# Mutating a nanobody at an acidic surface of a LysR substrate-binding domain

A surface that mixes carboxylates with nonpolar side chains poses a chemical problem: a binder must cover the nonpolar groups while compensating the charged ones for any water they lose. The site studied here, formed by helices and loops of a LysR substrate-binding domain-containing protein, was of this kind, and the binder was a nanobody. All structures and binding effects described are computed estimates, and only experiment could confirm them.

Target sequence: MTDPQVSPAFRLAYVPGATPAKWVRIWNERFPVVPLTLHAVPAAEACDVLRAGRADAGLVRLPVDRTYFSAIPLYTETTVVVVPKDHVITAADEVTVADLADEVLFHPLDDVFAWDRPPGEPAFERPATTEDAVELVAAGVGLLVVPQSLARLHHRRDLTYRPVADAPQSAVALAWPEEATTDLVEDFIGIVRGRTVNSSRGRKTTEPEPPKAKAGARRKPAAGKAAARNPRGGSDASKGAKRRKPRRRG

Starting nanobody: QVQLVETGGGLVQAGGSLRLSCVASGGTFNIRSYGWFRQAPGKERDFVAGIKLKAGSIYYQDSVKGRFTISRDNAKNTVYLQMNSLKPEDTAVYYCKATYRVRSLPLGMGSVWGRGTLVTVSS

Here is the predicted structure of the unmutated complex.
């Protein structure tokens, strides 16, 4: 009698404003018998969740402790100032940090920016969360500088936002404990790096971008093979494929 | 307590000019910006022009760019709106607004409005 093996799950944490859907869709296409579960976590807790092994990897905001975590930067976001719709700043398409010098700016305790010199005038108290800070902006008592995804997440009808052209940008990365680089983690790394299912190192990927018409009217990135070992004992994933310079695609 | 008084409204023919003044008193060292807004009959109050005192930035609604100019005289605690090439659609009550740093805990910014001055532009 042979029980079917239960496939392990891949647990992906993500912080507010991160949008894993594209990579989750690719995972489900490539590894249909290995469930991916999503774990929304507060930004302040994300690294602790990973340290505790409560997720296998996470979409987190940089910086992270690189002595403990490996991280792959994925994208940066436009930084915006959140304002009431009747605020004078809405007369401009964008502003600079210097344009905020007259404003009270909130710096919530979960703030994702590490300012050298915080812009504007500080509020007397720091709000506990970004959501609390948004409520204070709606009350007309100051403004808030955040990544655009957080402005969208906390959208309110009485608020809008404008780009802050010279502000620091927040970067979202895939992070995981370096010493816990499992085969499933390697499979997800391949997806975020755009590796295909063929072959150089036994990785598979579906490109998130359009077709492989290399001589087409669209310029596409190079395709390739990924490193493979079949890391998952209970899953059917033989490690798949690699791209060009397969080892270096990493 | 910051208080604002607007003057300079009146009746003017299309193509004409007016200069509005807004005099601030009380706690003026806390003021961080001035703005002019207007409210036409049956409409919501709209932004017209604004000036930031520390940053120096000046903002205009698109419909008044090139025709209106905001300026200030810090010695007189006065902000001005020079309105040139006036059109009938500029007819409104014009309000001055100041924003100011609130020094008492736990606050950030406050604002205050003047009582408004009527501008009527006849065809």
């Amino acid at each position: 009698m042979t029980d079917p093996q239960v496939s392990p799950a891949f647990r992906l944490a993500y912080v507010p404003g991160a949008t894993p859907a594209k990579w989750v869709r690719i995972w489900n296409e490539r590894f249909p018998v290995v469930p991916l579960t999503l774990h929304a976590v507060p930004a302040a807790e994300a690294c602790d969740v990973l340290r505790a092994g409560r997720a296998d990897a996470g979409l987190v905001r940089l910086p992270v402790d690189r002595t403990y975590f490996s991280a792959i930067p994925l994208y940066t976001e436009t930084t915006v100032v959140v304002v009431p719709k009747d605020h004078v700043i809405t007369a401009a398409d964008e502003v600079t940090v210097a344009d905020l010098a007259d404003e009270v700016l909130f710096h919530p305790l979960d703030d994702v920016f590490a300012w050298d010199r915080p812009p504007g005038e500080p509020a007397f108290e720091r709000p506990a969360t970004t959501e609390d800070a948004v409520e204070l902006v709606a009350a007309g008592v100051g403004l808030l500088v955040v990544p655009q995804s957080l402005a969208r997440l906390h959208h309110r009808r009485d608020l809008t936002y404008r780009p802050v052209a010279d502000a620091p940008q927040s970067a979202v990365a895939l992070a995981w404990p370096e010493e816990a680089t499992t085969d499933l983690v390697e499979d997800f790394i391949g997806i975020v790096r755009g590796r295909t299912v063929n072959s150089s190192r036994g990785r598979k990927t579906t490109e998130p971008e359009p077709p492989k018409a290399k001589a087409g009217a669209r310029r596409k990135p190079a395709a390739g093979k990924a490193a493979a070992r079949n890391p998952r004992g209970g899953s059917d994933a033989s490690k798949g494929a690699k791209r060009r310079k397969p080892r270096r695609r990493g | 307590q910051v208080q604002l008084v607007e003057t300079g409204g009146g009746l003017v023919q299309a193509g004409g000019s007016l200069r509005l003044s807004c005099v601030a008193s009380g706690g003026t060292f806390n003021i961080r910006s001035y703005g002019w807004f207007r409210q036409a009959p049956g409409k919501e109050r709209d932004f017209v022009a604004g000036i930031k005192l520390k940053a120096g930035s000046i903002y205009y609604q698109d419909s008044v760019k090139g025709r209106f100019t905001i300026s200030r005289d810090n010695a007189k605690n006065t902000v001005y709106l020079q309105m040139n090439s006036l059109k009938p659609e500029d007819t409104a009550v014009y309000y001055c607004k100041a924003t100011y740093r609130v020094r008492s805990l736990p606050l950030g910014m406050g604002s205050v409005w003047g009582r408004g001055t009527l501008v009527t532009v006849s065809s």

Residues are numbered sequentially along each chain, without an antibody numbering scheme. Each mutant was made from, and compared with, the best design so far, called the parent.

At the start, the binder's Arg32 (CDR1), Lys54 (CDR2) and Arg101 (CDR3) formed salt bridges with target Glu121. Its Phe47 (framework) and Tyr59 (CDR2) lay against target Val88 and Ala91, and its Met109 (CDR3) against target Val104 and Val141.

## K52H, A55E and G108W

This mutant's predicted engagement with the target faded sharply. In the parent's CDR2, Lys52 had paired with target Glu103 and Ala55 had rested on target Asp99, while Gly108 in CDR3 grazed target Val141. No reliable pose emerged for the mutant. A carboxylate among acids or a bulky indole could have been responsible, but neither was tested alone.

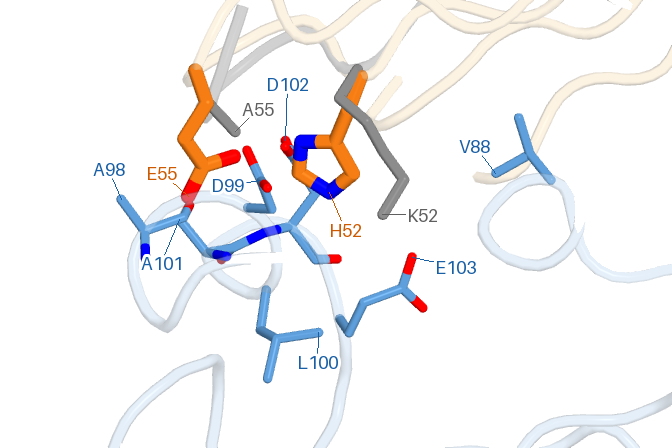
K52H and A55E, laid onto the parent's pose near target Asp99, Asp102 and Glu103, with old side chains in gray, new ones in orange and target residues in blue. Dashes in these pictures mark polar contacts in a single prediction; the text goes by what most predictions agree on, which may be fewer bonds.

## A55S

A55S seemed to hurt predicted binding. The serine kept the backbone hydrogen bond to target Asp102 and added another bond to it, but lost the alanine's packing on target Asp99. In this parent, the polar gain apparently did not repay that loss.

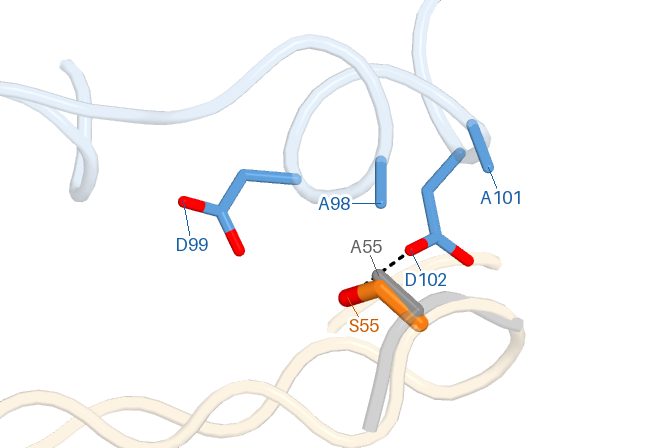
A55S beside target Asp99 and Asp102.

## S57R

Modelled with the target, S57R was seemingly a stronger binder, and it became the parent. Ser57 in CDR2 had hydrogen-bonded to target Asp99. Arginine packed against that residue, formed a salt bridge with it and reached the backbone of target Glu94. A long, positive side chain probably suited this acidic spot, although the binder's Lys52 lost its bond to the Asp99 backbone.

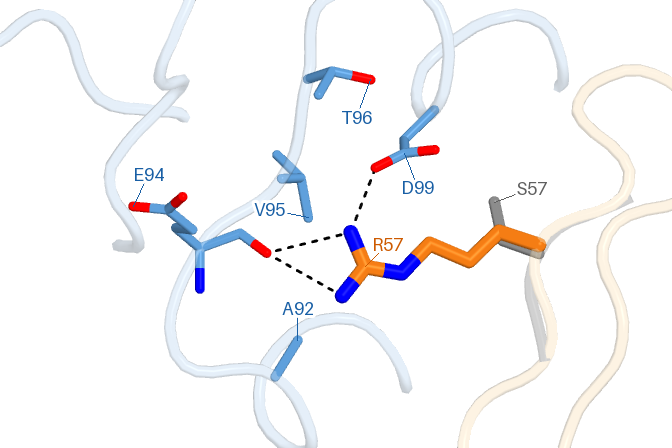
S57R with target Glu94 and Asp99.

## K52G, A55S and L107G

Predicted engagement intensified, and all three mutations were carried forward. Gly52 gave up the salt bridge to target Glu103, while Ser55 now both bonded to target Asp102 and packed on Asp99. Position 107 in CDR3 made only glancing contact before and after, but the binder's Arg101 and Arg103 settled against target Phe124. The glycines may have let the loops fit more closely, which would explain why A55S was tolerated here.

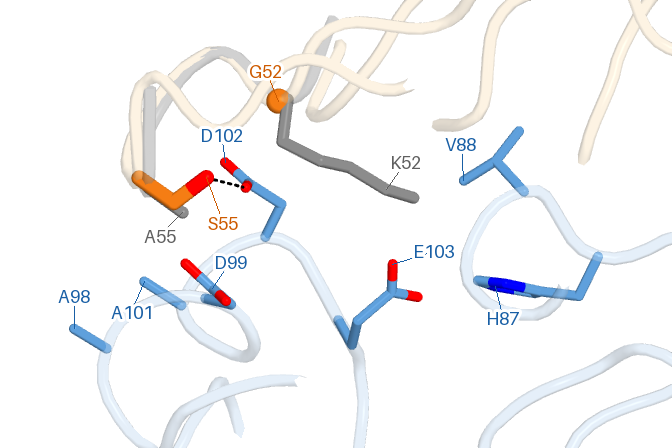
A55S and K52G near target Asp99, Asp102 and Glu103.

## P106Y

P106Y seemed not to matter for predicted binding and was set aside. Pro106 in CDR3 had packed on target Leu136. Tyrosine also reached target Phe106, Ala123 and Glu125, and its backbone bonded to that of target Phe124. Lost packing by the binder's Arg101, Arg103 and Leu105 may have offset these gains.

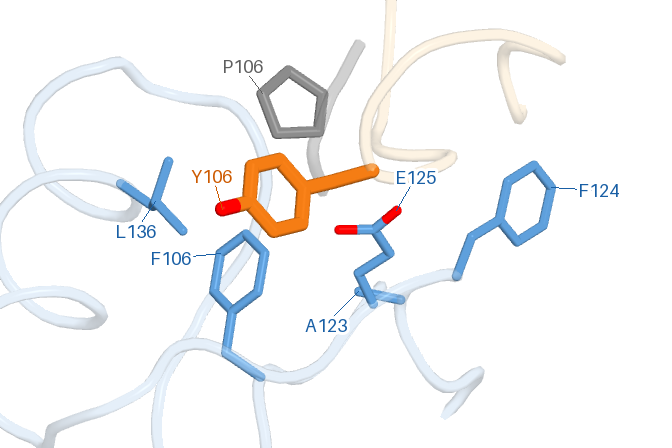
P106Y among target Phe106, Phe124, Glu125 and Leu136.

## T99R

In the model, T99R was no different as a binder, so the parent stayed. Thr99 in CDR3 had made no steady contact, whereas arginine formed a salt bridge with target Glu103. The new pair may have done little more than repay the cost of shedding water.

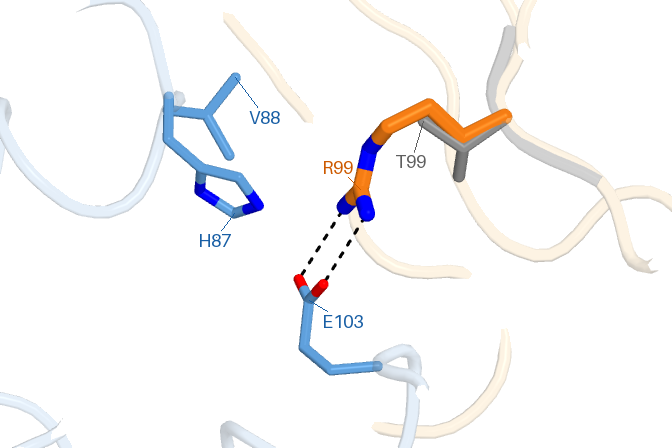
T99R near target His87 and Glu103.

## K54R, T99R and P106Y

Predicted engagement strengthened, making this mutant the parent. The binder's Arg54 kept the lysine's salt bridge to target Glu121 and added packing against it. Its Arg99 paired with and packed on target Glu103, and bonded to the backbone of target Gly140. Its Tyr106 again made the backbone bond with target Phe124. T99R and P106Y had each been neutral, but K54R was never tested alone, so the gain could have come from it or from the combination.

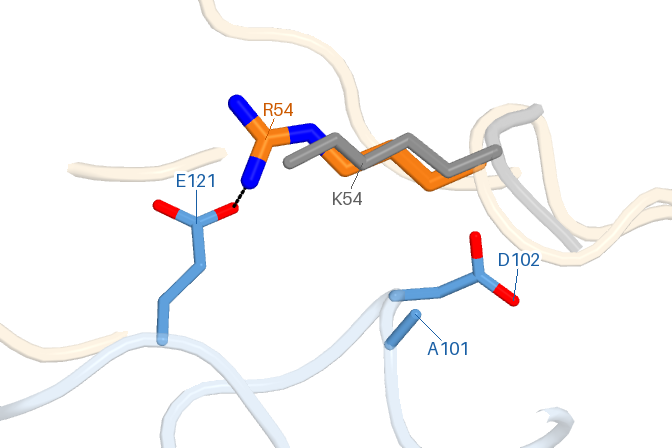
K54R beside target Ala101, Asp102 and Glu121.

## R54G, R101P and L105F

These mutations seemed to hurt predicted binding and were dropped. The binder lost two salt bridges to target Glu121, along with Arg101's packing on target Val104 and its bond to the backbone of target Pro122. Phe105, like the leucine, only brushed target Phe124. Poorer pairing of Glu121 was a plausible cause.

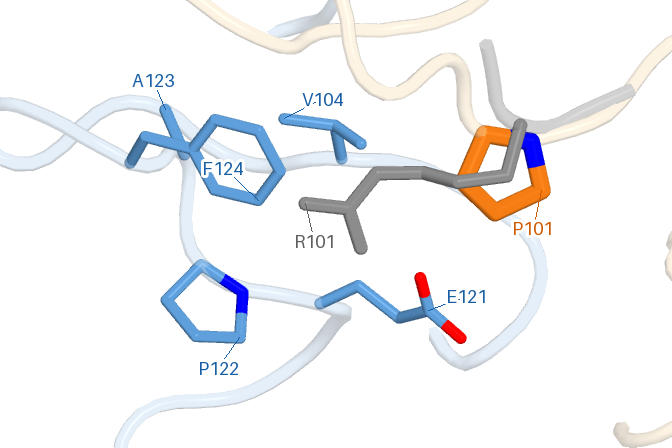
R101P near target Val104, Glu121 and Pro122.

## R32L, S104H and L105N

Modelled in the complex, this mutant was a weaker binder and was not kept. The binder's Leu32 still packed on target Asp102 but could not replace the arginine's salt bridge to Glu121, and its Arg99 lost the bond to target Gly140. Positions 104 and 105 in CDR3 had little contact to lose, so suspicion fell mainly on the missing charge.

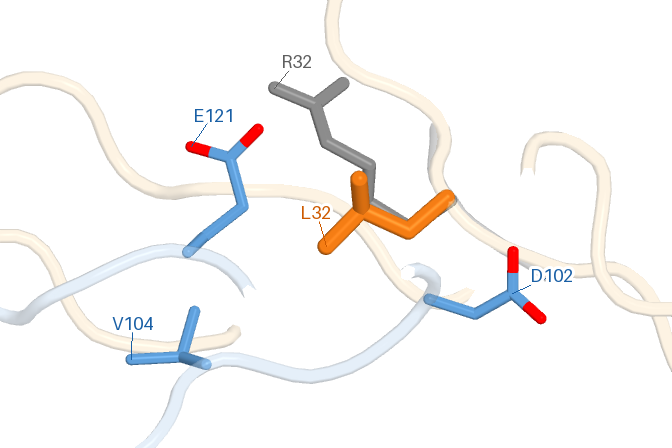
R32L beside target Asp102 and Glu121.

## R99N, R101S and L105F

Predicted engagement fell steeply, and the parent was retained. The binder's Asn99 lost hold of target Glu103 and Gly140, and its Ser101 scarcely reached target Glu121. Short, neutral side chains apparently could not stand in for these arginines, and new packing of binder Phe105 on target Glu125 did not rescue the mutant.

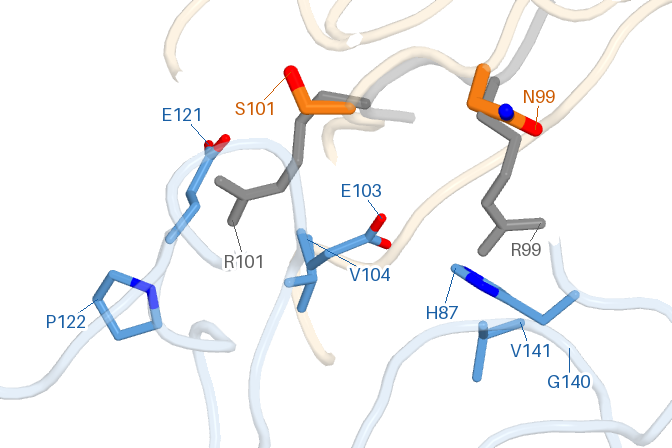
R101S and R99N near target Glu103, Glu121, Pro122 and Gly140.

## S104G, L105R and Y106F

These mutations seemed to make little difference to predicted binding and were not adopted. Binder positions 104 and 105 stayed in marginal contact with target Phe124. The binder's Phe106 kept the backbone bond to that residue while shifting its packing from target Leu136 to Glu125, suggesting that the tyrosine hydroxyl was dispensable.

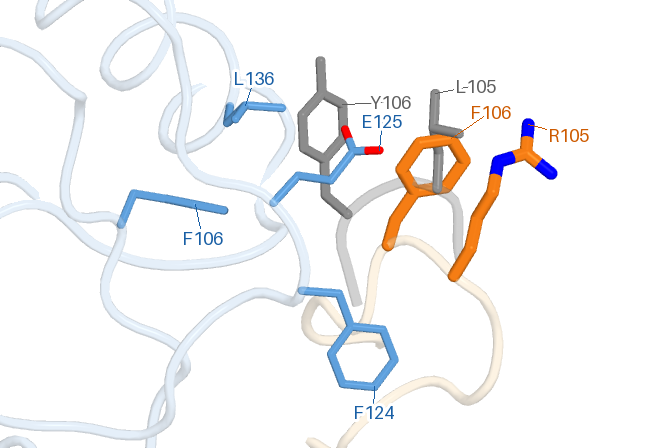
Y106F and L105R near target Phe124, Glu125 and Leu136.

## Y59W

In the model, Y59W bound about as well as the parent, which was kept. Tryptophan preserved the tyrosine's packing on target Val88, Ile89 and Ala92 and extended to Val95 and Asp99. Either ring apparently covered this nonpolar patch adequately.

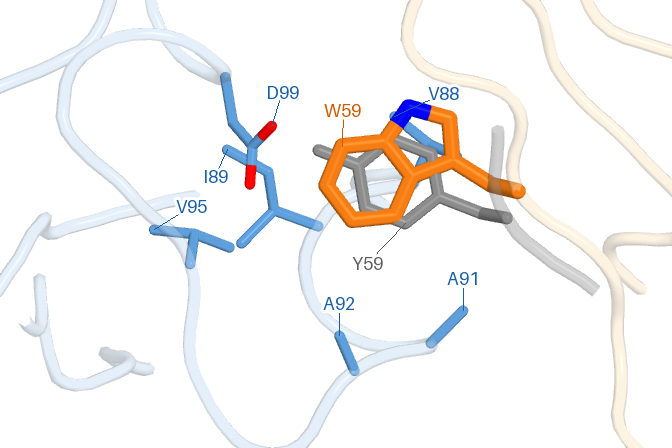
Y59W against target Val88, Ile89, Ala92 and Val95.

## R32Y, R54Y and R57N

Predicted engagement weakened greatly, and the mutant was discarded. The binder's Tyr32 still packed on target Asp102 and Glu121, Tyr54 kept only its backbone bond to Asp102, and Asn57 hydrogen-bonded to target Asp99. All three had lost their salt bridges, suggesting that packing and neutral hydrogen bonds were together poor substitutes for charge.

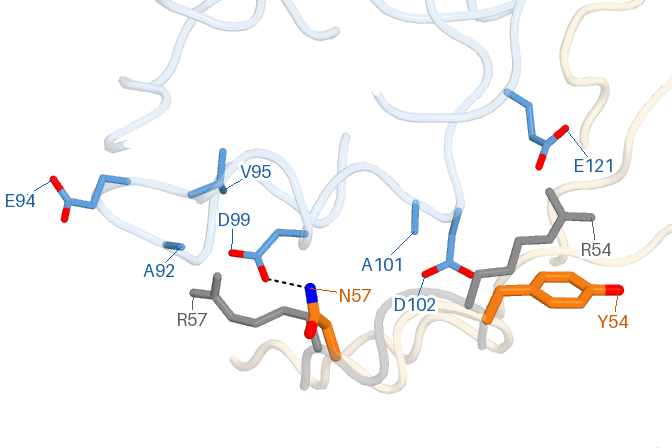
R54Y and R57N near target Asp99, Asp102 and Glu121.

## L53T, R54K and S55I

These CDR2 mutations seemed to hurt predicted binding badly and were dropped. Thr53 kept its backbone bond to target Asp102, and Lys54 kept the salt bridge to target Glu121 but no longer packed on it. Ile55 packed on target Ala98 and Asp99 and lost both of the serine's bonds to Asp102. A branched, nonpolar side chain may have fitted this turn poorly, though its effect was not isolated.

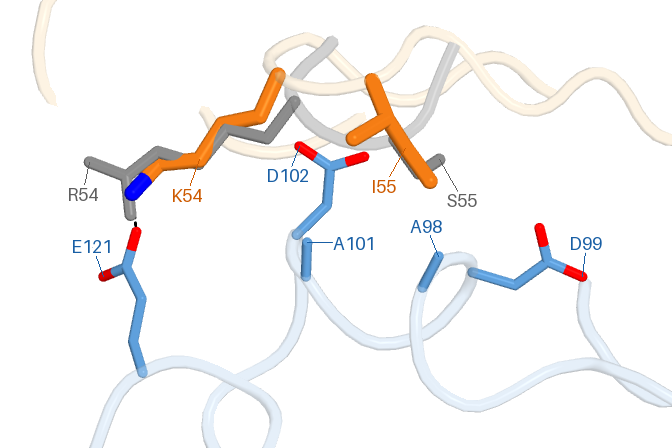
R54K and S55I near target Ala98, Asp99, Asp102 and Glu121.

## S104T

Modelled with the target, S104T was seemingly no different as a binder and was not kept. Both serine and threonine only grazed target Phe124, probably leaving the added methyl group little to contact.

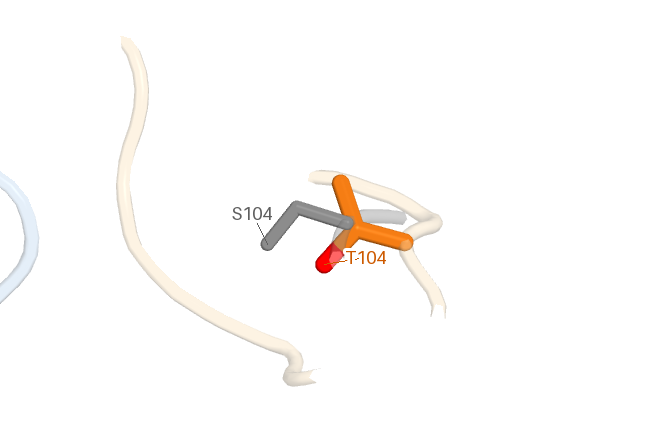
S104T, with no target residue close enough to be drawn.

## I58L

Predicted engagement remained steady, as did the parent. Neither isoleucine nor leucine at this CDR2 position made lasting contact with the target.

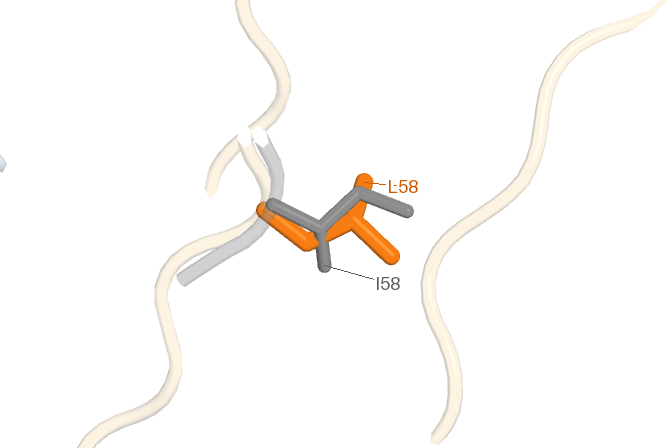
I58L, with no target residue near enough to appear.

## G107L

G107L seemed not to matter for predicted binding, and glycine was retained. Leucine, like glycine, touched the target only lightly. The binder's Tyr106 lost its backbone bond to target Phe124, so neither that bond nor the glycine appeared essential.

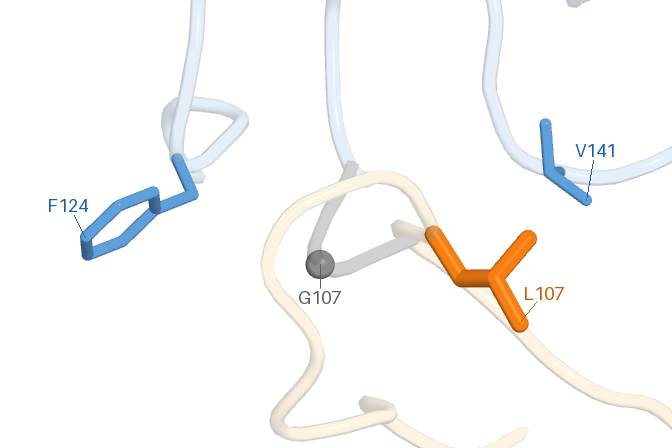
G107L near target Phe124 and Val141.

## The resulting design

The best design carried K52G, K54R, A55S, S57R, T99R, P106Y and L107G. It was predicted to bind far better than the starting nanobody, with a confidently modelled interface.

Final sequence: QVQLVETGGGLVQAGGSLRLSCVASGGTFNIRSYGWFRQAPGKERDFVAGIGLRSGRIYYQDSVKGRFTISRDNAKNTVYLQMNSLKPEDTAVYYCKARYRVRSLYGGMGSVWGRGTLVTVSS

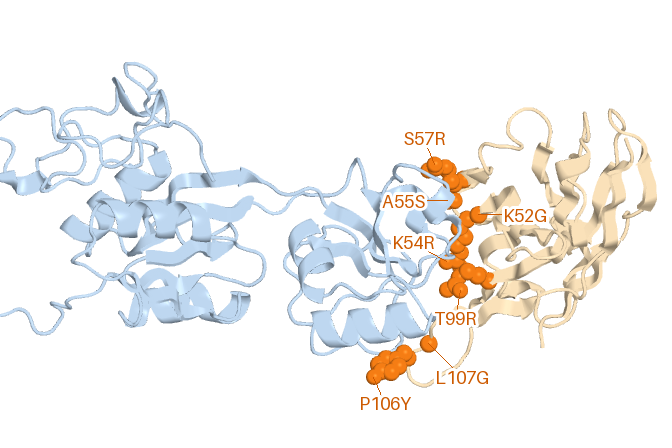
The final complex, with the target in pale blue, the binder in pale orange and side chains that differ from the start as orange spheres.

## What this target asks of a binder

The predictions favored long, positive side chains facing the target's carboxylates: binder Arg32, Arg54 and Arg101 around Glu121, Arg57 at Asp99, and Arg99 at Glu103. Only Arg57 gave a gain as a single mutation, and added charge did not always help.

They also favored a CDR2 turn whose backbone at positions 53 to 55 bonded to target Asp102, with a small residue at 55. Serine served there in the company of Gly52 and Gly107. Nonpolar contact came from an aromatic ring at binder position 59 and from Phe47 and Met109, which were never varied. Aromatic rings were accepted at 106, while 58, 104, 105 and 107 seemed tolerant of the changes tried.

The predictions argued against trading the interface arginines for neutral residues and, less directly, against an acidic or bulky side chain at binder position 55. Extra contacts alone were no assurance of better predicted binding.